Fitting a nanobody to an Algoriphagus receiver domain

How does a binder cover a greasy patch that has acidic groups beside it? Burying hydrocarbon is favorable, but stripping water from a charge is costly unless a partner replaces it. Our target, a response regulator receiver domain-containing protein from Algoriphagus, poses this problem on a mostly helical surface.

The target sequence: MRTKILLIEDSKTLAENLKEIFEVFDYEVLDILTSAEKAMEVISTKKPDLILIDIKLKGIKNGIELAEEIRDKIKIPIVFITSYSGKDVIQKIQHLAPEGIVTKPFTYDALITSIELALANSKRN

The starting nanobody: EVQLVESGGGLVQPGGSLRLSCAASGFTGTVLALAWFRQAPGKEREFVAESKLVGSPRYGASVVGRFTMSRDDSKNTVYLQMNSLRAEDTAVYYCAAITADQDGRISRYWGQGTLVTVSS

The two are predicted to dock like this:
């Protein structure tokens, strides 16, 4: 069975391109959400194996706030994508203990490796 | 221009070995996967082996245990070591590549093929 990814990213172009790249690695992108509002419904019904979240999302709720909501309700690995760097990003998200962080711009090797490590680490727990 | 050039094909006796090479040039962006396919006369193209940017090589059921794929990134070359060859391995062997550019656009490429004949 293919690893099922929920992708939460407001850039439609990046999201569609990542979906195609993930298919090369036998991942299934269950859904692409451009904002946080429907994420909990999709998580409950489609039950992804990993959630890839851009910290900067348009709309009422940002990616950090979404991750907090997810952590309150369910144990799924979370990997953040972020333009933020340095101490500011660590301070904002360390309480969530995300399974991975990928900084833009990223290489495809770095992105895929971060996802694989997040999935492997979640299996140990 | 992207080019994939296979070499190493030839005539070999059953039980013998050959090593195929696929030299890749002209790539822009990232090579996500390299693969070998084969086509016997009158048959459809068959998957043989694949090496992805991340992960272990994968093999077709008819060749697993006999064929080994390896990669030399310094030469942009992928190899297919074929051992314990059988008559049914006779085919034209093709190299294929999947690439992504910086914008994430995927392109697929095929080589011209190299003939392997397994006959006594």
């Amino acid at each position: 069975m293919r690893t099922k990814i929920l992708l939460i990213e407001d850039s439609k172009t990046l999201a569609e391109n990542l979906k195609e790249i993930f298919e090369v690695f036998d991942y299934e992108v269950l859904d692409i959400l451009t904002s946080a509002e429907k994420a909990m419904e999709v998580i409950s019904t489609k039950k992804p194996d990993l959630i890839l979240i851009d910290i900067k999302l348009k709309g009422i709720k940002n990616g950090i706030e979404l991750a907090e909501e997810i952590r309150d309700k369910i144990k799924i690995p979370i990997v953040f994508i972020t333009s933020y760097s340095g101490k500011d990003v660590i301070q904002k998200i360390q309480h969530l203990a995300p399974e991975g962080i990928v900084t833009k711009p990223f290489t495809y090797d770095a992105l895929i490796t971060s996802i694989e490590l997040a999935l492997a680490n979640s299996k140990r727990n | 221009e992207v080019q994939l050039v296979e070499s190493g094909g030839g005539l070999v006796q059953p039980g013998g070995s050959l090593r195929l090479s696929c030299a890749a040039s002209g790539f822009t962006g990232t090579v996500l996967a390299l693969a070998w396919f084969r086509q016997a006369p009158g048959k459809e193209r068959e998957f043989v082996a694949e090496s992805k940017l991340v992960g272990s090589p994968r093999y077709g059921a008819s060749v697993v245990g006999r064929f080994t794929m390896s990669r030399d990134d310094s030469k942009n070359t992928v190899y297919l070591q074929m051992n314990s060859l059988r008559a049914e391995d006779t085919a034209v062997y093709y190299c294929a590549a999947i690439t992504a550019d910086q914008d994430g656009r995927i392109s697929r490429y095929w080589g011209q093929g190299t003939l392997v004949t397994v006959s006594s």

Numbering runs sequentially along each chain, with no antibody scheme. All structures and binding effects here are model predictions, so experiments might show something different.

At the start, the binder's L32 in CDR1 lies against target I21, V24, F25 and Y108. CDR2 meets target F25, D26 and I112, while CDR3 reaches target N17, I21 and Y108. Each mutant is made from the running best and compared with it.

Would V54Y, in CDR2, disrupt binding to the target? Yes, predicted binding is severely disrupted. The valine rests against target I112, and with tyrosine there the nanobody cannot be placed reliably. The aromatic ring is probably too bulky for this spot.

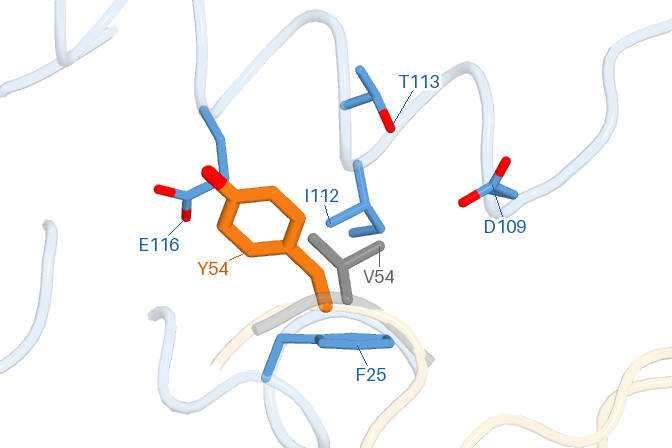
V54Y near target F25, D109, I112, T113 and E116, with the old side chain gray, the new one orange and target residues blue. Only one of the repeated predictions is pictured each time, with dashes for its possible hydrogen bonds; a bond that most other predictions lack is treated as absent in the text.

Briefly, what does L32E do to binding? It greatly impairs it, by prediction. The leucine sits among target I21, V24, F25 and Y108, whereas the glutamate mutant finds no convincing position. Burying a carboxylate on such a nonpolar patch is likely too costly.

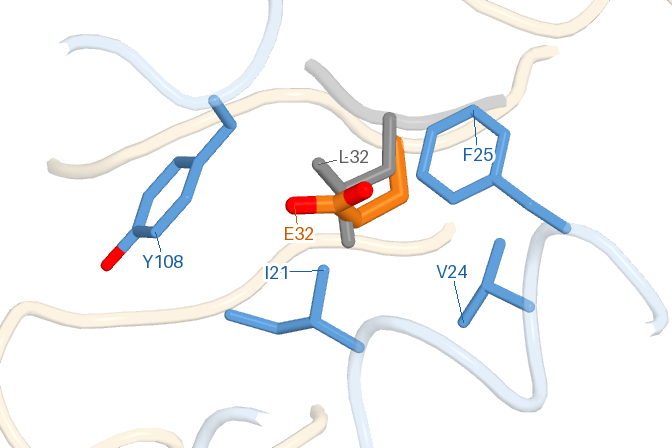
L32E, overlaid on the earlier pose, with target I21, V24, F25 and Y108.

Would D101V and D103T, in CDR3, hurt how this binder sticks? No, they are predicted to help, actually. Binder position 101 gives up its backbone hydrogen bond to target Y108. The new threonine keeps position 103's backbone bond to target N17, adds one to Y108, and leans on L14 and F106. Shedding negative charge near a partly acidic surface may also help, though neither change is tested alone. Both enter the running best.

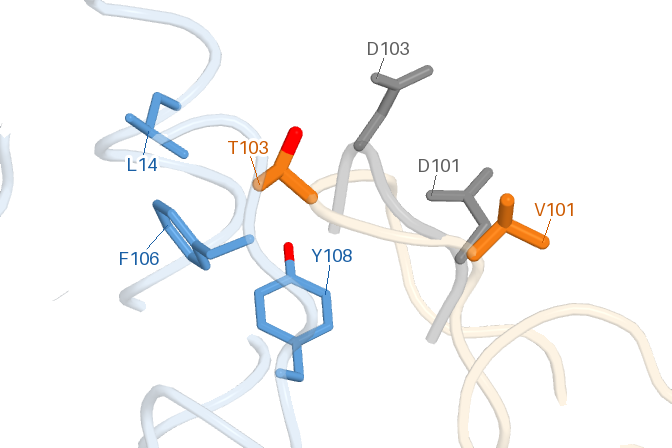
D103T and D101V with target L14, F106 and Y108, the old binder overlaid on the new pose.

Would L53N with I106R disrupt binding? Yes, modelled binding suffers badly. Beforehand, binder L53 in CDR2 touches target F25 and D109, and binder I106 in CDR3 covers target E20, I21 and V24. Afterward, no dependable arrangement emerges. Losing nonpolar cover is a plausible cause, but we cannot divide the blame.

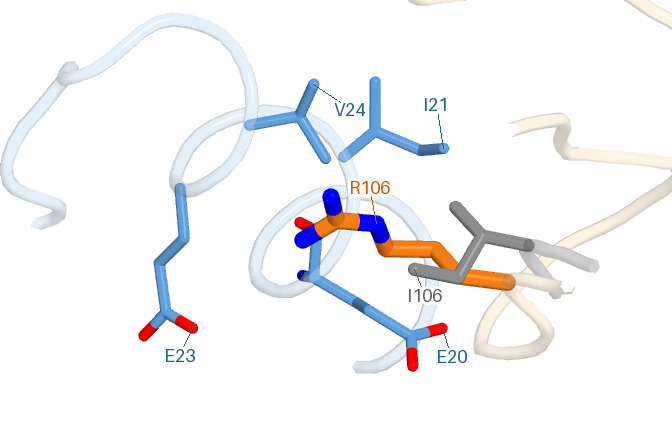
I106R, overlaid on the earlier pose, with target E20, I21, E23 and V24.

In short, how does G55R affect binding? It is predicted to improve it. This CDR2 glycine has no lasting contact, whereas arginine lies against target F25, hydrogen bonds to its backbone and forms a salt bridge with target E116. A long hydrocarbon stem with a positive tip seems well suited to the border between greasy and acidic surface. The change is carried forward.

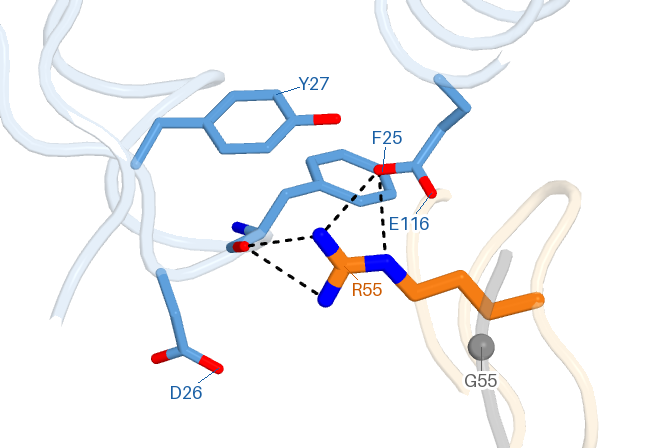
G55R with target F25, D26, Y27 and E116.

Would A100M and T103H hurt the binder's grip? Yes, they are predicted to hurt a great deal. Methionine adds target I21 to alanine's contact with Y108, but histidine loses the backbone bond to target N17 and only grazes it. Meanwhile, binder L32 loses target I21, F25 and Y108. The larger CDR3 residues may be prying CDR1 off its patch.

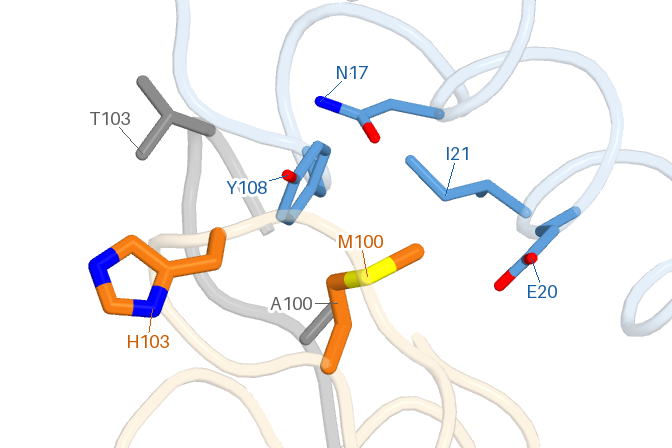
A100M and T103H with target N17, E20, I21 and Y108.

Would L32I with G104T disrupt binding? No, computed binding looks about the same. Isoleucine keeps target I21, F25 and Y108 but lets go of V24. In CDR3, where glycine only brushes target N17, threonine makes a backbone bond to target Y108. Other contacts come and go, perhaps cancelling out, and neither change is kept.

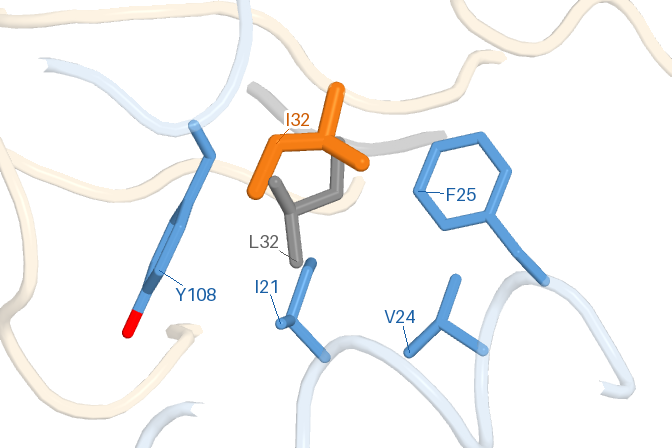
L32I with target I21, V24, F25 and Y108.

Briefly, what of V101D with G104V? The pair improves predicted binding. Binder position 101, which by now has regained its backbone bond to target Y108, keeps it as aspartate returns. Valine turns a glancing contact into packing against target L14, N17, L18, I21 and Y108, with a backbone bond to N17. Filling that mostly nonpolar space is the likelier explanation, although the changes are not separated. Both join the running best.

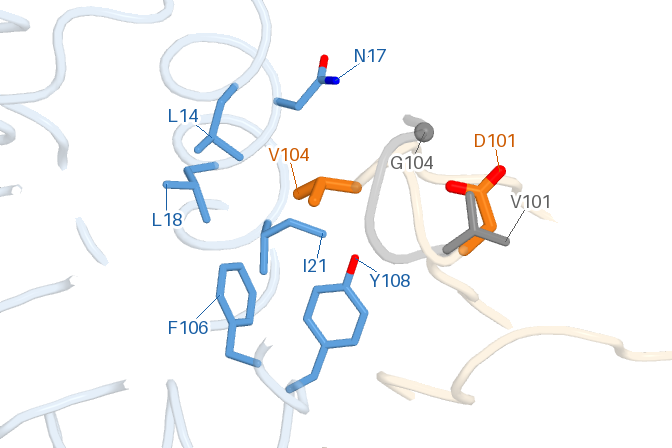
G104V and V101D with target L14, N17, L18, I21, F106 and Y108, the old binder overlaid on the new pose.

Would K52R and V104Q hurt how the nanobody sticks? Yes, they are expected to hurt severely. Binder K52 in CDR2 pairs with target D26, touches F25 and hydrogen bonds to the backbone of V24, while binder V104 nestles by target L14, L18 and I21. The mutant has no trustworthy placement. Arginine preserves charge but perhaps not geometry, and glutamine may be too long and polar for the valine's place.

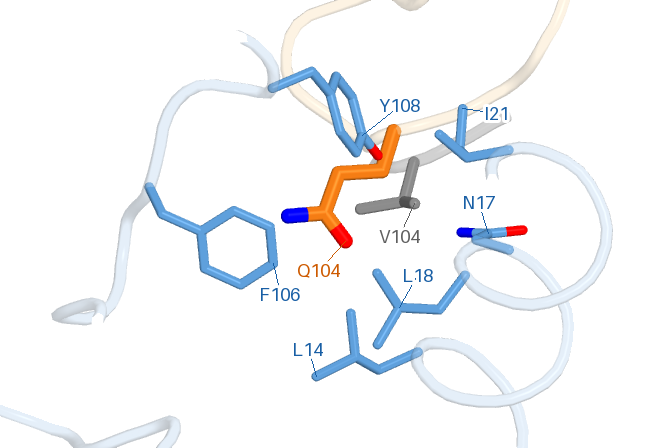
V104Q with target L14, N17, L18, I21, F106 and Y108.

Would V54T with A100N disrupt binding? Yes, the predicted loss is large. Binder V54 currently meets target D109 and I112, and binder A100 meets target Y108. With both replaced, the complex is too uncertain to read. Each change puts a polar group where hydrocarbon makes contact, so either could be responsible.

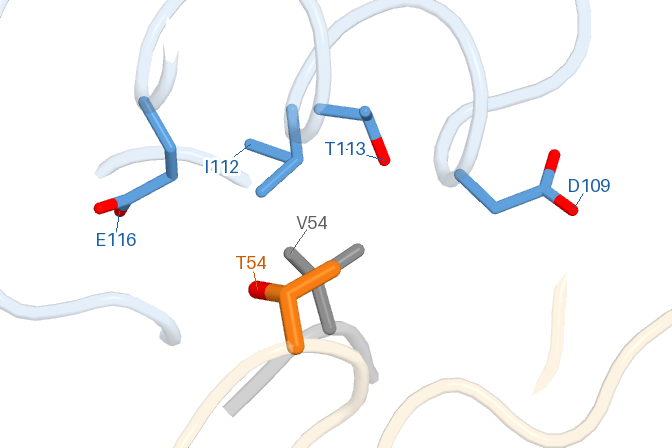
V54T with target D109, I112, T113 and E116.

What does D101P do to binding? Impairs it, and the computed drop is steep. The backbone bond from binder position 101 to target Y108 disappears, and binder V104 loses both target L14 and its bond to N17. New contacts, including a salt bridge from binder R105 to target E20, do not compensate. Proline lacks an amide hydrogen and restricts the backbone, so it probably reshapes the loop.

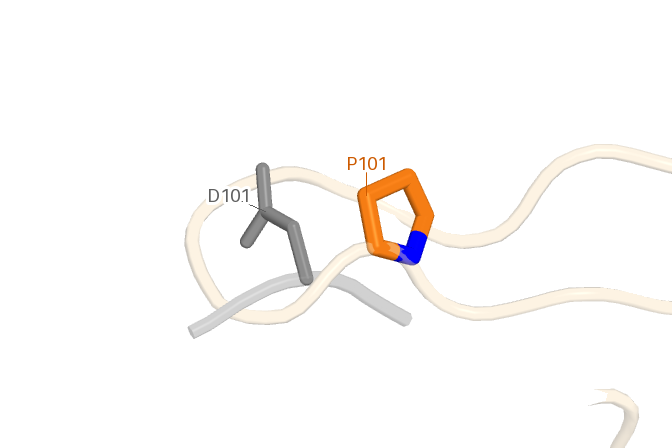
D101P, with no target residue near enough to be drawn.

Would V54K and D101W hurt the binder's hold? Yes, they are predicted to hurt it badly. The valine's packing against target D109 and I112 and the aspartate's backbone bond to target Y108 give way to an unresolved complex. Lysine might seem attractive near acidic residues, but it may fit poorly here, or tryptophan may crowd CDR3.

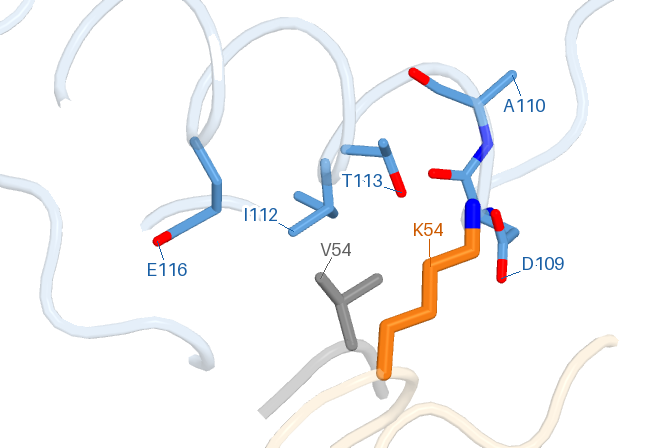
V54K, overlaid on the earlier pose, with target D109, A110, I112, T113 and E116.

Would A33M, in CDR1, disrupt binding? No, modelled binding looks undisturbed. Alanine and methionine both merely skim target V24, so the extra length apparently adds little to the interface. The running best keeps alanine.

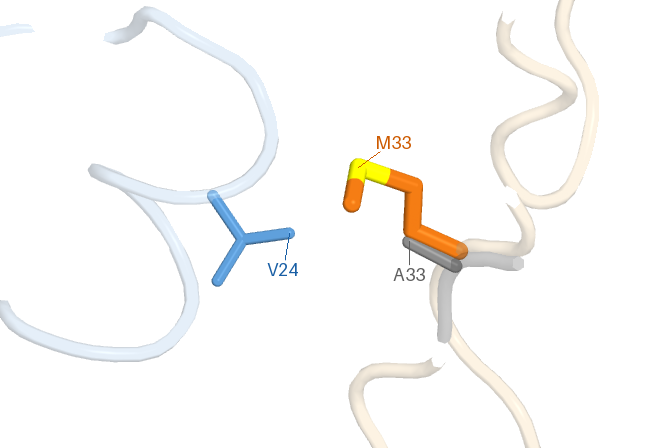
A33M with target V24.

Briefly, how do T30S and V104G affect binding? They impair it in the prediction, plainly though not drastically. In CDR1, serine retains little of threonine's contact with target Y108. Glycine makes a backbone bond to that tyrosine but surrenders valine's packing on target L14, N17, L18, I21 and Y108. This supports a role for the valine without isolating it.

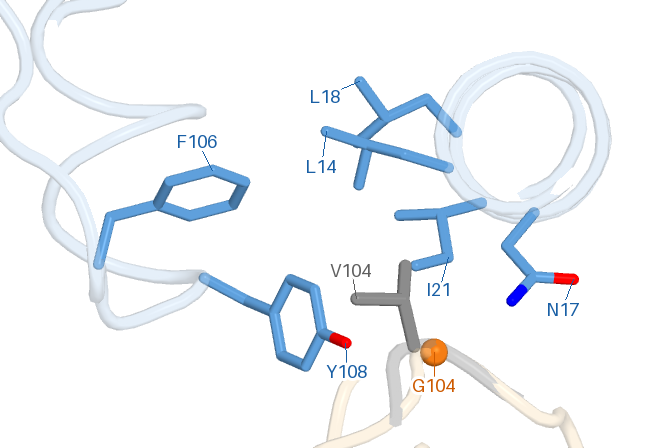
V104G with target L14, N17, L18, I21, F106 and Y108.

Would I98V and A100V, in CDR3, hurt how this binder sticks? Yes, they are predicted to hurt greatly. The local contacts do not explain it, since binder position 98 still touches target V24 and position 100 adds target I21 to Y108. Elsewhere, though, binder D101 and T103 lose their backbone bonds to target Y108 and N17, and binder R55 loses a salt bridge it has acquired with target D26. Small differences in shape may be shifting the whole fit.

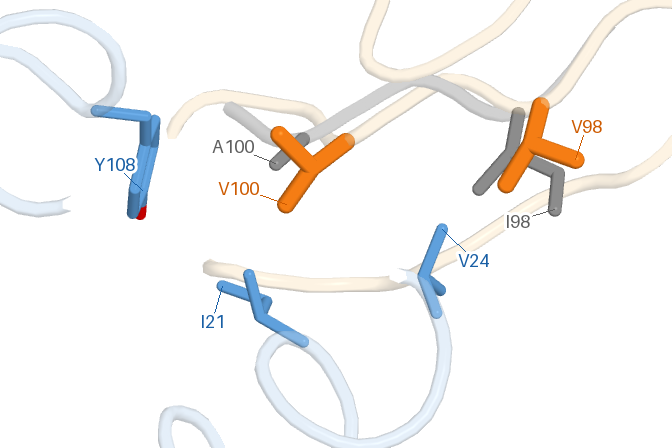
A100V and I98V with target I21, V24 and Y108.

The overall best therefore carries G55R, D103T and G104V, with position 101 back at aspartate. Its predicted binding is far better than the starting design's, and its modelled interface is moderately confident.

Its sequence: EVQLVESGGGLVQPGGSLRLSCAASGFTGTVLALAWFRQAPGKEREFVAESKLVRSPRYGASVVGRFTMSRDDSKNTVYLQMNSLRAEDTAVYYCAAITADQTVRISRYWGQGTLVTVSS

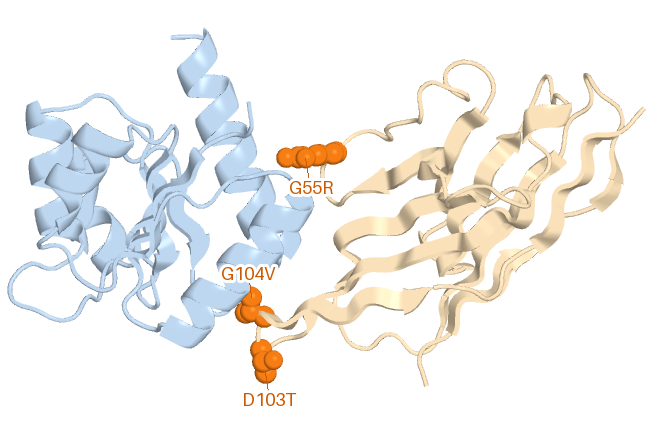
The final complex, with the target pale blue, the binder pale orange and the side chains that differ from the start as orange spheres.

So what does this target want from a binder? The predictions favor nonpolar cover over target I21, V24, F25 and Y108, supplied by binder L32, L53, I98 and I106, with isoleucine apparently tolerated at 32. They favor compact valines at binder position 104, beside target L14 and L18, and at 54, against target I112. Positive charge is favored at binder K52 and R55, within reach of target D26 and E116. In CDR3, they favor a small alanine at 100, threonine at 103, and a backbone able to hydrogen bond to target N17 and Y108.

They weigh most clearly against a carboxylate at binder position 32, a large ring at 54 and proline at 101. Less directly, because those changes come in pairs, they discourage enlarging 100 or making the nonpolar contacts at 53, 54 and 106 polar. Throughout, an added contact is a poor bargain in these predictions if it unseats the neighboring ones.